The target is a DUF305 domain-containing protein from Streptomyces zaomyceticus.

Target sequence: MQLRRNVLTPRTAAALLAAVLATGCTQQPVAGPPRAVAFNATDTAWIQLMIPMDERALRLAALTADRTIDPALTGPATASESKLKGELERLRRLLELSGAPDTRPHEGHNMPGMVPLGTLEKAATSTGEELRRLFLDGMRAHLAQVRSLWAGERASGSADDAKDLAEAVERSAGEQLALLNTTPR

Starting minibinder sequence: MKSKEEILEFFDKANVVYPNDKKDKLIEIAKKAKTREEFLELLNDNEIVVLGIFTDKDFEKAKKMV

Modelled complex:
């Protein structure tokens, strides 16, 4: 009794694999804008939210720098003011590039990290310990939220210019938080 | 059931970013959605963006609030 094992028949048809395939995609990619410059809804929301956040923080930093006589506070306030001005210029340029209208859809939100108008009103008439507390508390909350929002832009944004700015802003926020945490309360 | 303000504060802290005229829609979506995936899809359909990570635990908490 002989066992006949099945001998694998070579499939010479498999030699046609290279001759038949993949020629269907002869389309040259149309040179549209690189995907890296295309803004999606995440990029636009991030930009549109960051602008009023930075405006509120800038007002707090500018008021503090203008009103304080404490050198330990002047340095941090002036540095924050300078960084926020630069960030706002870049954010506004990205908003223009995105083509999204400047409708300010997040104006007046009570989002974490948006310095309250009441805080700004108090800071405008405060000095000493009260001004210092308003500045440190407001800026820490702002910077913490900036870092939190970066994770969302990094994960779901598509525009390289927006993601690059978000990364730079997050890195700067971490550095600013470290500096503020060495300032006595 | 939490107040409207408390529910919106939770979403703010979860980095759910909604235009000012979508506050009631956000709460309606949270009541309607049965899964986290459905919730995220309905947000996207209504110009509401998550700028963070919205977990299953976040969704479970949202359902308890509404």
């Amino acid at each position: 009794m002989q066992l006949r094992r099945n001998v694998l028949t070579p499939r010479t048809a498999a030699a046609l694999l290279a001759a038949v395939l993949a020629t269907g995609c002869t389309q040259q990619p149309v040179a549209g804008p690189p995907r890296a410059v295309a803004f999606n809804a995440t990029d636009t929301a991030w930009i549109q939210l960051m602008i009023p956040m930075d405006e509120r923080a800038l007002r707090l930093a500018a008021l503090t720098a203008d009103r304080t006589i404490d050198p330990a506070l002047t340095g941090p306030a002036t540095a924050s003011e300078s960084k926020l001005k630069g960030e706002l210029e870049r954010l506004r340029r990205l908003l223009e590039l995105s083509g999204a209208p400047d409708t300010r859809p997040h104006e007046g939100h009570n989002m974490p990290g948006m310095v309250p108008l009441g805080t700004l009103e108090k800071a405008a008439t405060s000095t000493g310990e009260e001004l210092r507390r308003l500045f440190l508390d407001g800026m820490r909350a702002h910077l913490a939220q900036v870092r939190s929002l970066w994770a969302g832009e990094r994960a779901s944004g598509s525009a390289d210019d927006a993601k690059d700015l978000a990364e730079a802003v997050e890195r700067s926020a971490g550095e600013q938080l470290a500096l503020l945490n060495t300032t006595p309360r | 059931m939490k107040s409207k303000e408390e529910i919106l504060e939770f979403f703010d802290k979860a980095n759910v970013v909604y235009p000012n005229d979508k506050k009631d829609k956000l709460i309606e979506i949270a009541k309607k959605a049965k899964t986290r995936e459905e919730f995220l899809e309905l947000l996207n359909d209504n110009e509401i963006v998550v700028l963070g990570i919205f977990t299953d635990k976040d969704f479970e908490k949202a359902k308890k609030m509404v």

Every structure and every verdict on binding here comes from computation rather than experiment.

## Candidate 1: Asp12Phe

Asp12Phe, in the binder's first helix, scores below the starting design. The original aspartate rests against the target's Met111 and Pro112. A greasy ring might seem a natural partner for those nonpolar residues, yet with phenylalanine the binder cannot be placed reliably. The starting design remains the running best.

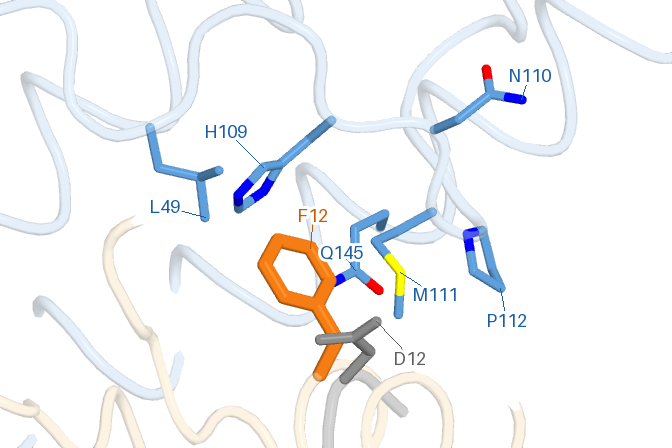
Asp12Phe, with the old side chain in gray, the new one in orange, and target residues including Met111 and Pro112 in blue. Throughout, dashed lines are the polar contacts of just the one model drawn; a bond that most other predictions lack is treated as absent in the text.

## Candidate 2: Asp12Trp and Pro19Trp

With Asp12Trp and Pro19Trp together, the modelled interface deteriorates. The binder's Pro19 is a loop residue that only grazes the target's Pro105 and His106. With two bulky tryptophans, no dependable binding geometry emerges, and the blame cannot be divided between them. Neither is kept.

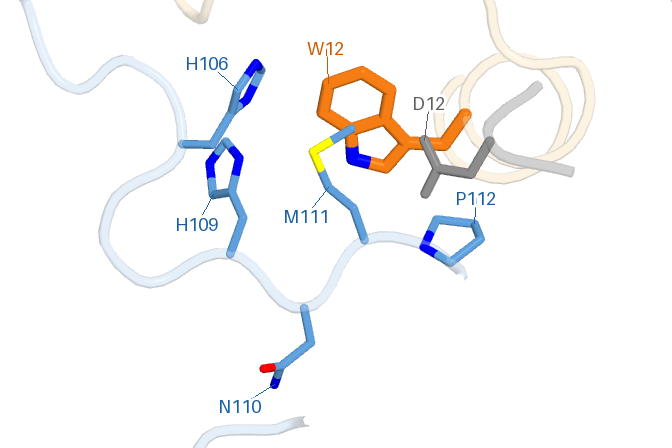
Asp12Trp near the target's His109, Met111 and Pro112.

## Candidate 3: Val17Ile and Asn20Ile

The loop substitutions Val17Ile and Asn20Ile score above the starting design, and the pair becomes the running best. Val17 touches the target's Leu49 and His106, whereas Ile17 touches only Leu49. Asn20 hydrogen-bonds to the target's His109 and to the backbone of Pro105 and Glu107. Isoleucine cannot make those side-chain bonds, though the backbone-to-backbone bond with Pro105 survives.

Lost contacts do not explain a gain. The branched isoleucines may help shape the loop, but neither can be credited alone.

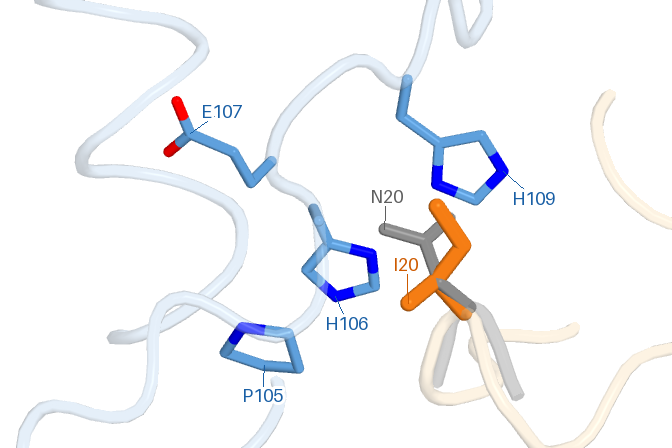
Asn20Ile beside the target's Pro105, His106, Glu107 and His109.

## Candidate 4: Asp12Tyr

Asp12Tyr scores below the running best and is dropped. Tyrosine keeps the contacts with the target's Met111 and Pro112, reaches Gln145 and hydrogen-bonds to the Pro112 backbone. Elsewhere, the binder's Ile20 gains a backbone hydrogen bond to target His109, and its Leu51 meets target Thr42.

In exchange, the binder's Asn15 loses its hydrogen bond to target Gln145 and its contact with Leu149, while Leu51 leaves target Gly152. These losses plausibly outweigh the additions.

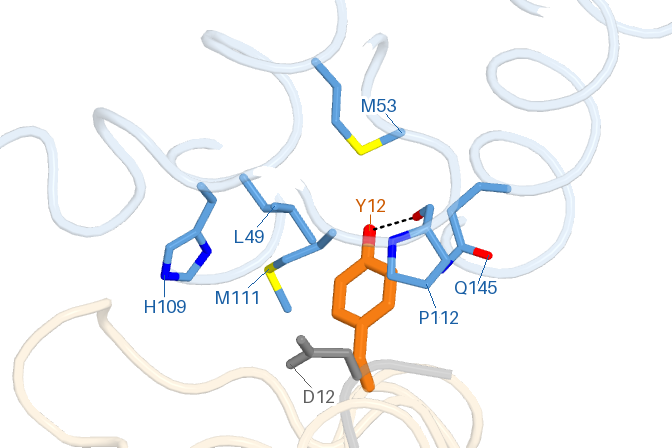
Asp12Tyr among target residues including Met111, Pro112 and Gln145.

## Candidate 5: Pro19Tyr

The modelled interface deteriorates sharply with Pro19Tyr. In the running best, the binder's proline merely brushes the target's Pro105, yet replacing it leaves the complex without a trustworthy arrangement. Proline restricts the backbone, so its value may lie in holding the loop in shape. It stays.

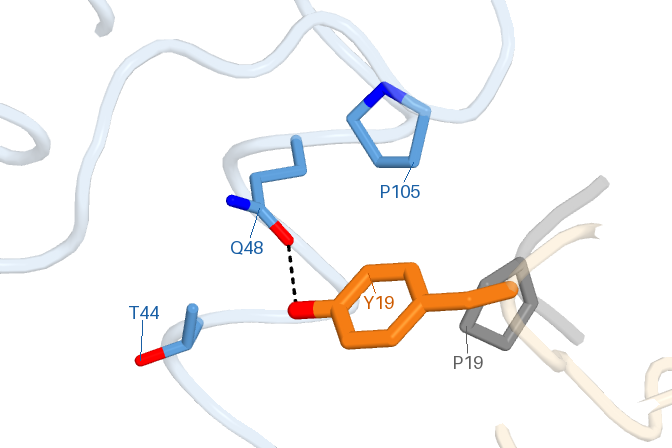
Pro19Tyr with the target's Thr44, Gln48 and Pro105.

## Candidate 6: Ile20Tyr

Ile20Tyr scores below the running best. Tyrosine preserves the backbone bond to the target's Pro105 and adds packing against Gly108 and His109. Those contacts offer no clear reason for the decline, and the binder keeps Ile20.

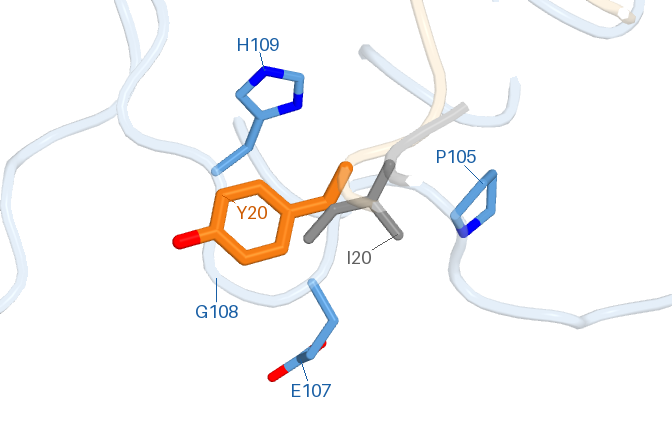
Ile20Tyr alongside the target's Pro105, Gly108 and His109.

## Candidate 7: Asp12Glu

With Asp12Glu, the modelled interface improves, and the substitution is carried forward. Glutamate lies against the same target residues as aspartate, Met111 and Pro112. Its extra methylene may fit that nonpolar patch more comfortably while preserving the negative charge at the tip.

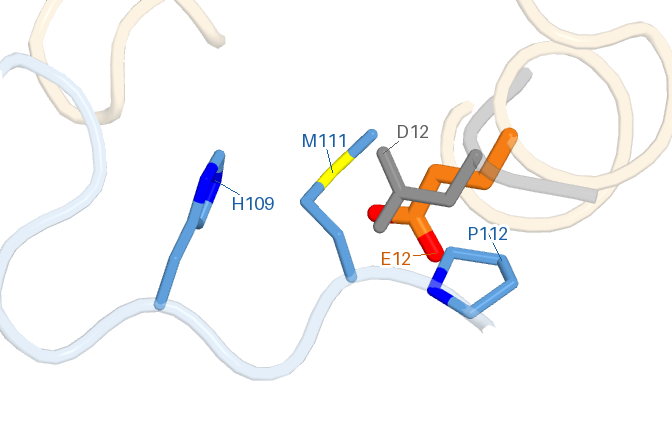
Asp12Glu next to the target's His109, Met111 and Pro112.

## Candidate 8: Ile20Leu and Lys23Tyr

Combining Ile20Leu with Lys23Tyr gives a candidate that scores far below the running best. By now the binder's Ile20 nestles against the target's Gly108 and His109 as well as bonding to Pro105, while Lys23, in the binder's second helix, hardly reaches His109. The variant's placement is uncertain. Altered branching, the lost charge or the added ring could be responsible, and both substitutions are discarded.

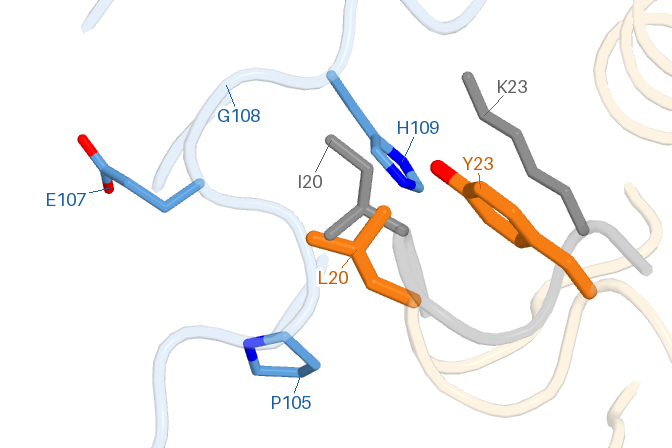
Ile20Leu and Lys23Tyr with the target's Pro105, Gly108 and His109.

## Candidate 9: Ile53Lys

Ile53Lys scores above the running best and is adopted. Neither isoleucine nor lysine makes a lasting contact with the target from this binder loop, so the contacts cannot account for the gain. A charged side chain may simply suit the local surroundings better than a hydrophobic one.

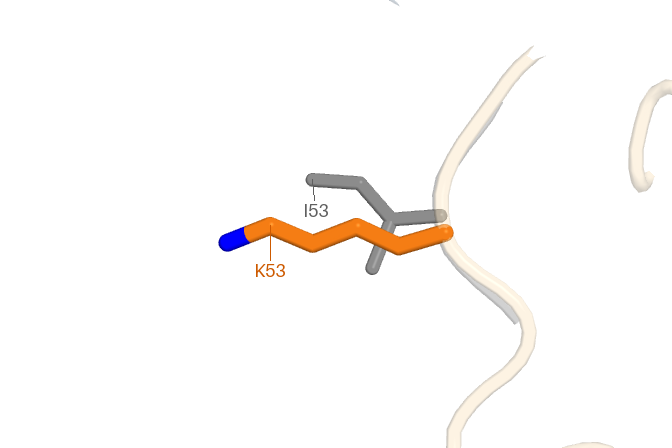
Ile53Lys, with no target residue near enough to be drawn.

## Candidate 10: Val16Leu

Val16Leu makes the modelled interface deteriorate steeply, so valine stays. Both side chains only skim the target's Met111, which leaves the drop unexplained. One possibility is that valine, branching close to the backbone, supports the binder loop in a way leucine cannot.

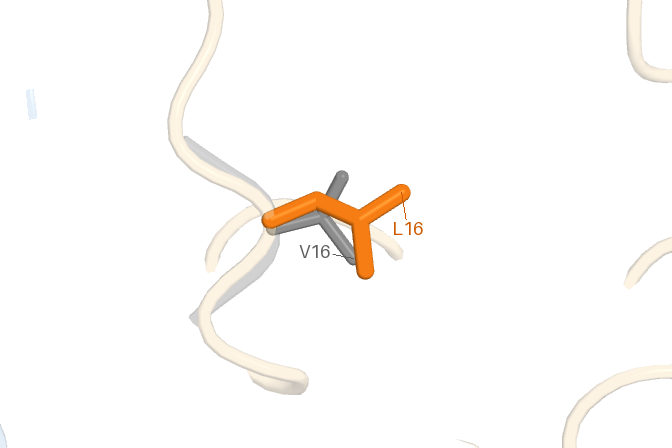
Val16Leu, with no target residue within drawing range.

## Candidate 11: Glu12Asp and Leu51Lys

Together, Glu12Asp and Leu51Lys score far below the running best, and neither is retained. The first restores the shorter acid at the position facing the target's Met111 and Pro112. The second replaces a loop leucine that sits against the target's Trp46, Leu149 and Gly152.

No convincing complex is predicted. Since aspartate allows a defined interface in earlier designs, a charged lysine on that hydrophobic patch is the likelier culprit, although it is not tested alone.

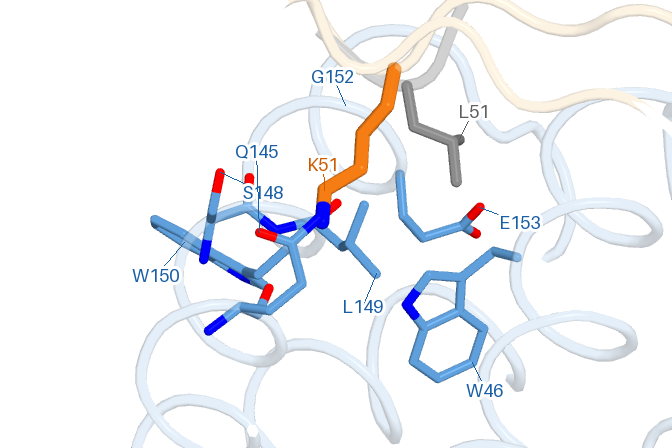
Leu51Lys, overlaid on the earlier design's pose, with target residues including Trp46, Leu149 and Gly152.

## Candidate 12: Ile17Tyr and Pro19His

The modelled interface deteriorates greatly under Ile17Tyr and Pro19His. Beforehand, the binder's Ile17 meets target Leu49, and its Pro19 now rests on target Pro105. Afterwards, the binder has no reliable position. Crowding from tyrosine, a looser loop without proline, or both could be at work. The running best is unchanged.

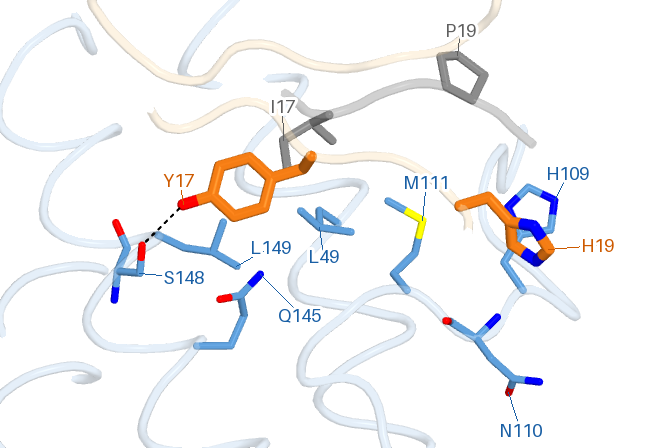
Ile17Tyr and Pro19His with target residues including Leu49, Met111 and Leu149.

## Candidate 13: Tyr18Leu

Tyr18Leu scores far below the running best and is set aside. The binder's loop tyrosine lies against the target's His109 and Met111, and the leucine variant cannot be positioned with confidence. Histidine and methionine both pair well with aromatic rings, which suggests that this spot needs a broad, flat face.

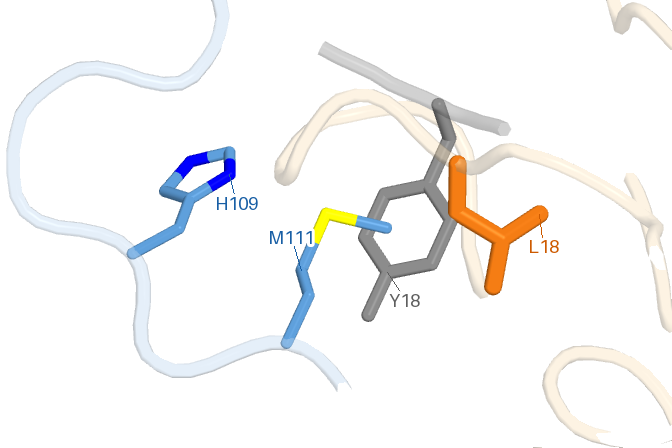
Tyr18Leu beside the target's His109 and Met111.

## Candidate 14: Val49Phe

With Val49Phe, the modelled interface deteriorates severely. The binder's loop valine fits against Ala41, Thr42 and Ala45 on a target helix. Phenylalanine keeps the alanines but loses Thr42, perhaps because its ring is too large to sit as snugly. Valine is retained.

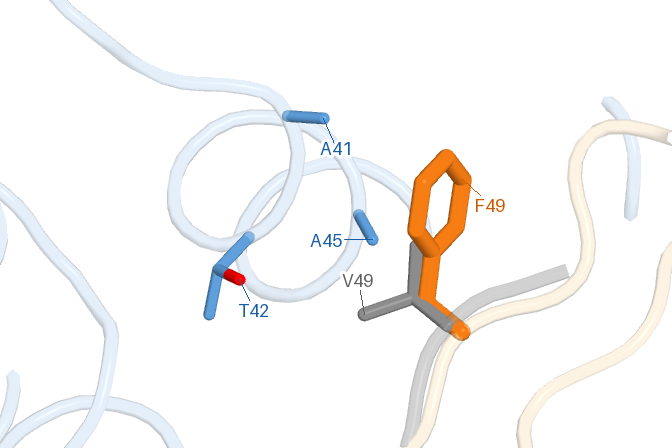
Val49Phe with the target's Ala41, Thr42 and Ala45.

## Candidate 15: Glu12Ile

Glu12Ile scores far below the running best, so glutamate stays. Isoleucine still touches the target's Met111 and Pro112, but the binder's Asn15 loses its hydrogen bonds to target Gln145 and Ser148, along with its packing against Leu149. As with Asp12Tyr, the cost seems to come from disturbing a neighbor.

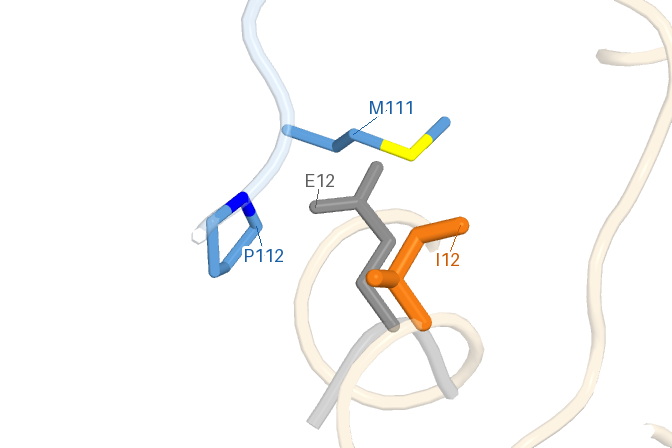
Glu12Ile next to the target's Met111 and Pro112.

## What the predictions favor

The overall best design carries Asp12Glu, Val17Ile, Asn20Ile and Ile53Lys. It scores far above the starting design, and its interface is predicted with confidence.

Final sequence: MKSKEEILEFFEKANVIYPIDKKDKLIEIAKKAKTREEFLELLNDNEIVVLGKFTDKDFEKAKKMV

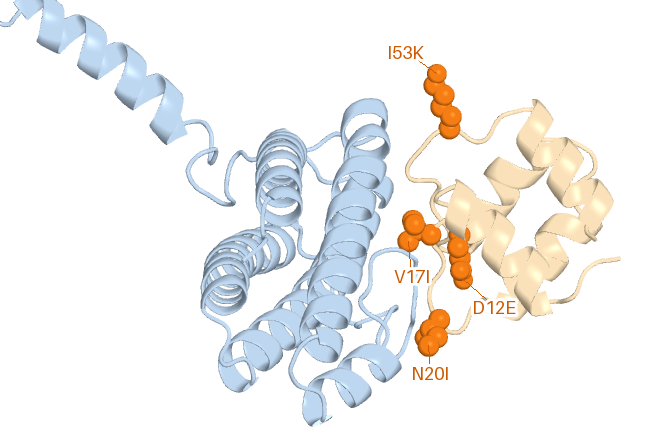
The whole final complex, with the target in pale blue, the binder in pale orange, and side chains that differ from the start as orange spheres.

The predictions favor an acidic residue at binder position 12, preferably glutamate, against the target's Met111 and Pro112. Nearby, the binder's Asn15 should keep its hydrogen bonds to target Gln145 and Ser148.

Along the rest of that binder loop, the preferred pattern is isoleucine at 17 against target Leu49, tyrosine at 18 against His109 and Met111, proline at 19 against Pro105, and isoleucine at 20, which bonds through its backbone to Pro105 and touches Gly108 and His109. Two more hydrophobic binder residues complete the interface: compact Val49 on the target's Ala41, Thr42 and Ala45, and Leu51 on its Trp46, Leu149 and Gly152. The binder's Val16 and Lys53 are also favored, despite little or no direct contact.

The models argue against aromatic or purely hydrophobic side chains at binder position 12, large rings at 20 or 49, replacing Tyr18 or Pro19, and probably a charge at 51. Extra contacts alone do not raise predicted affinity here, and every candidate that introduces an aromatic ring scores below the design it comes from.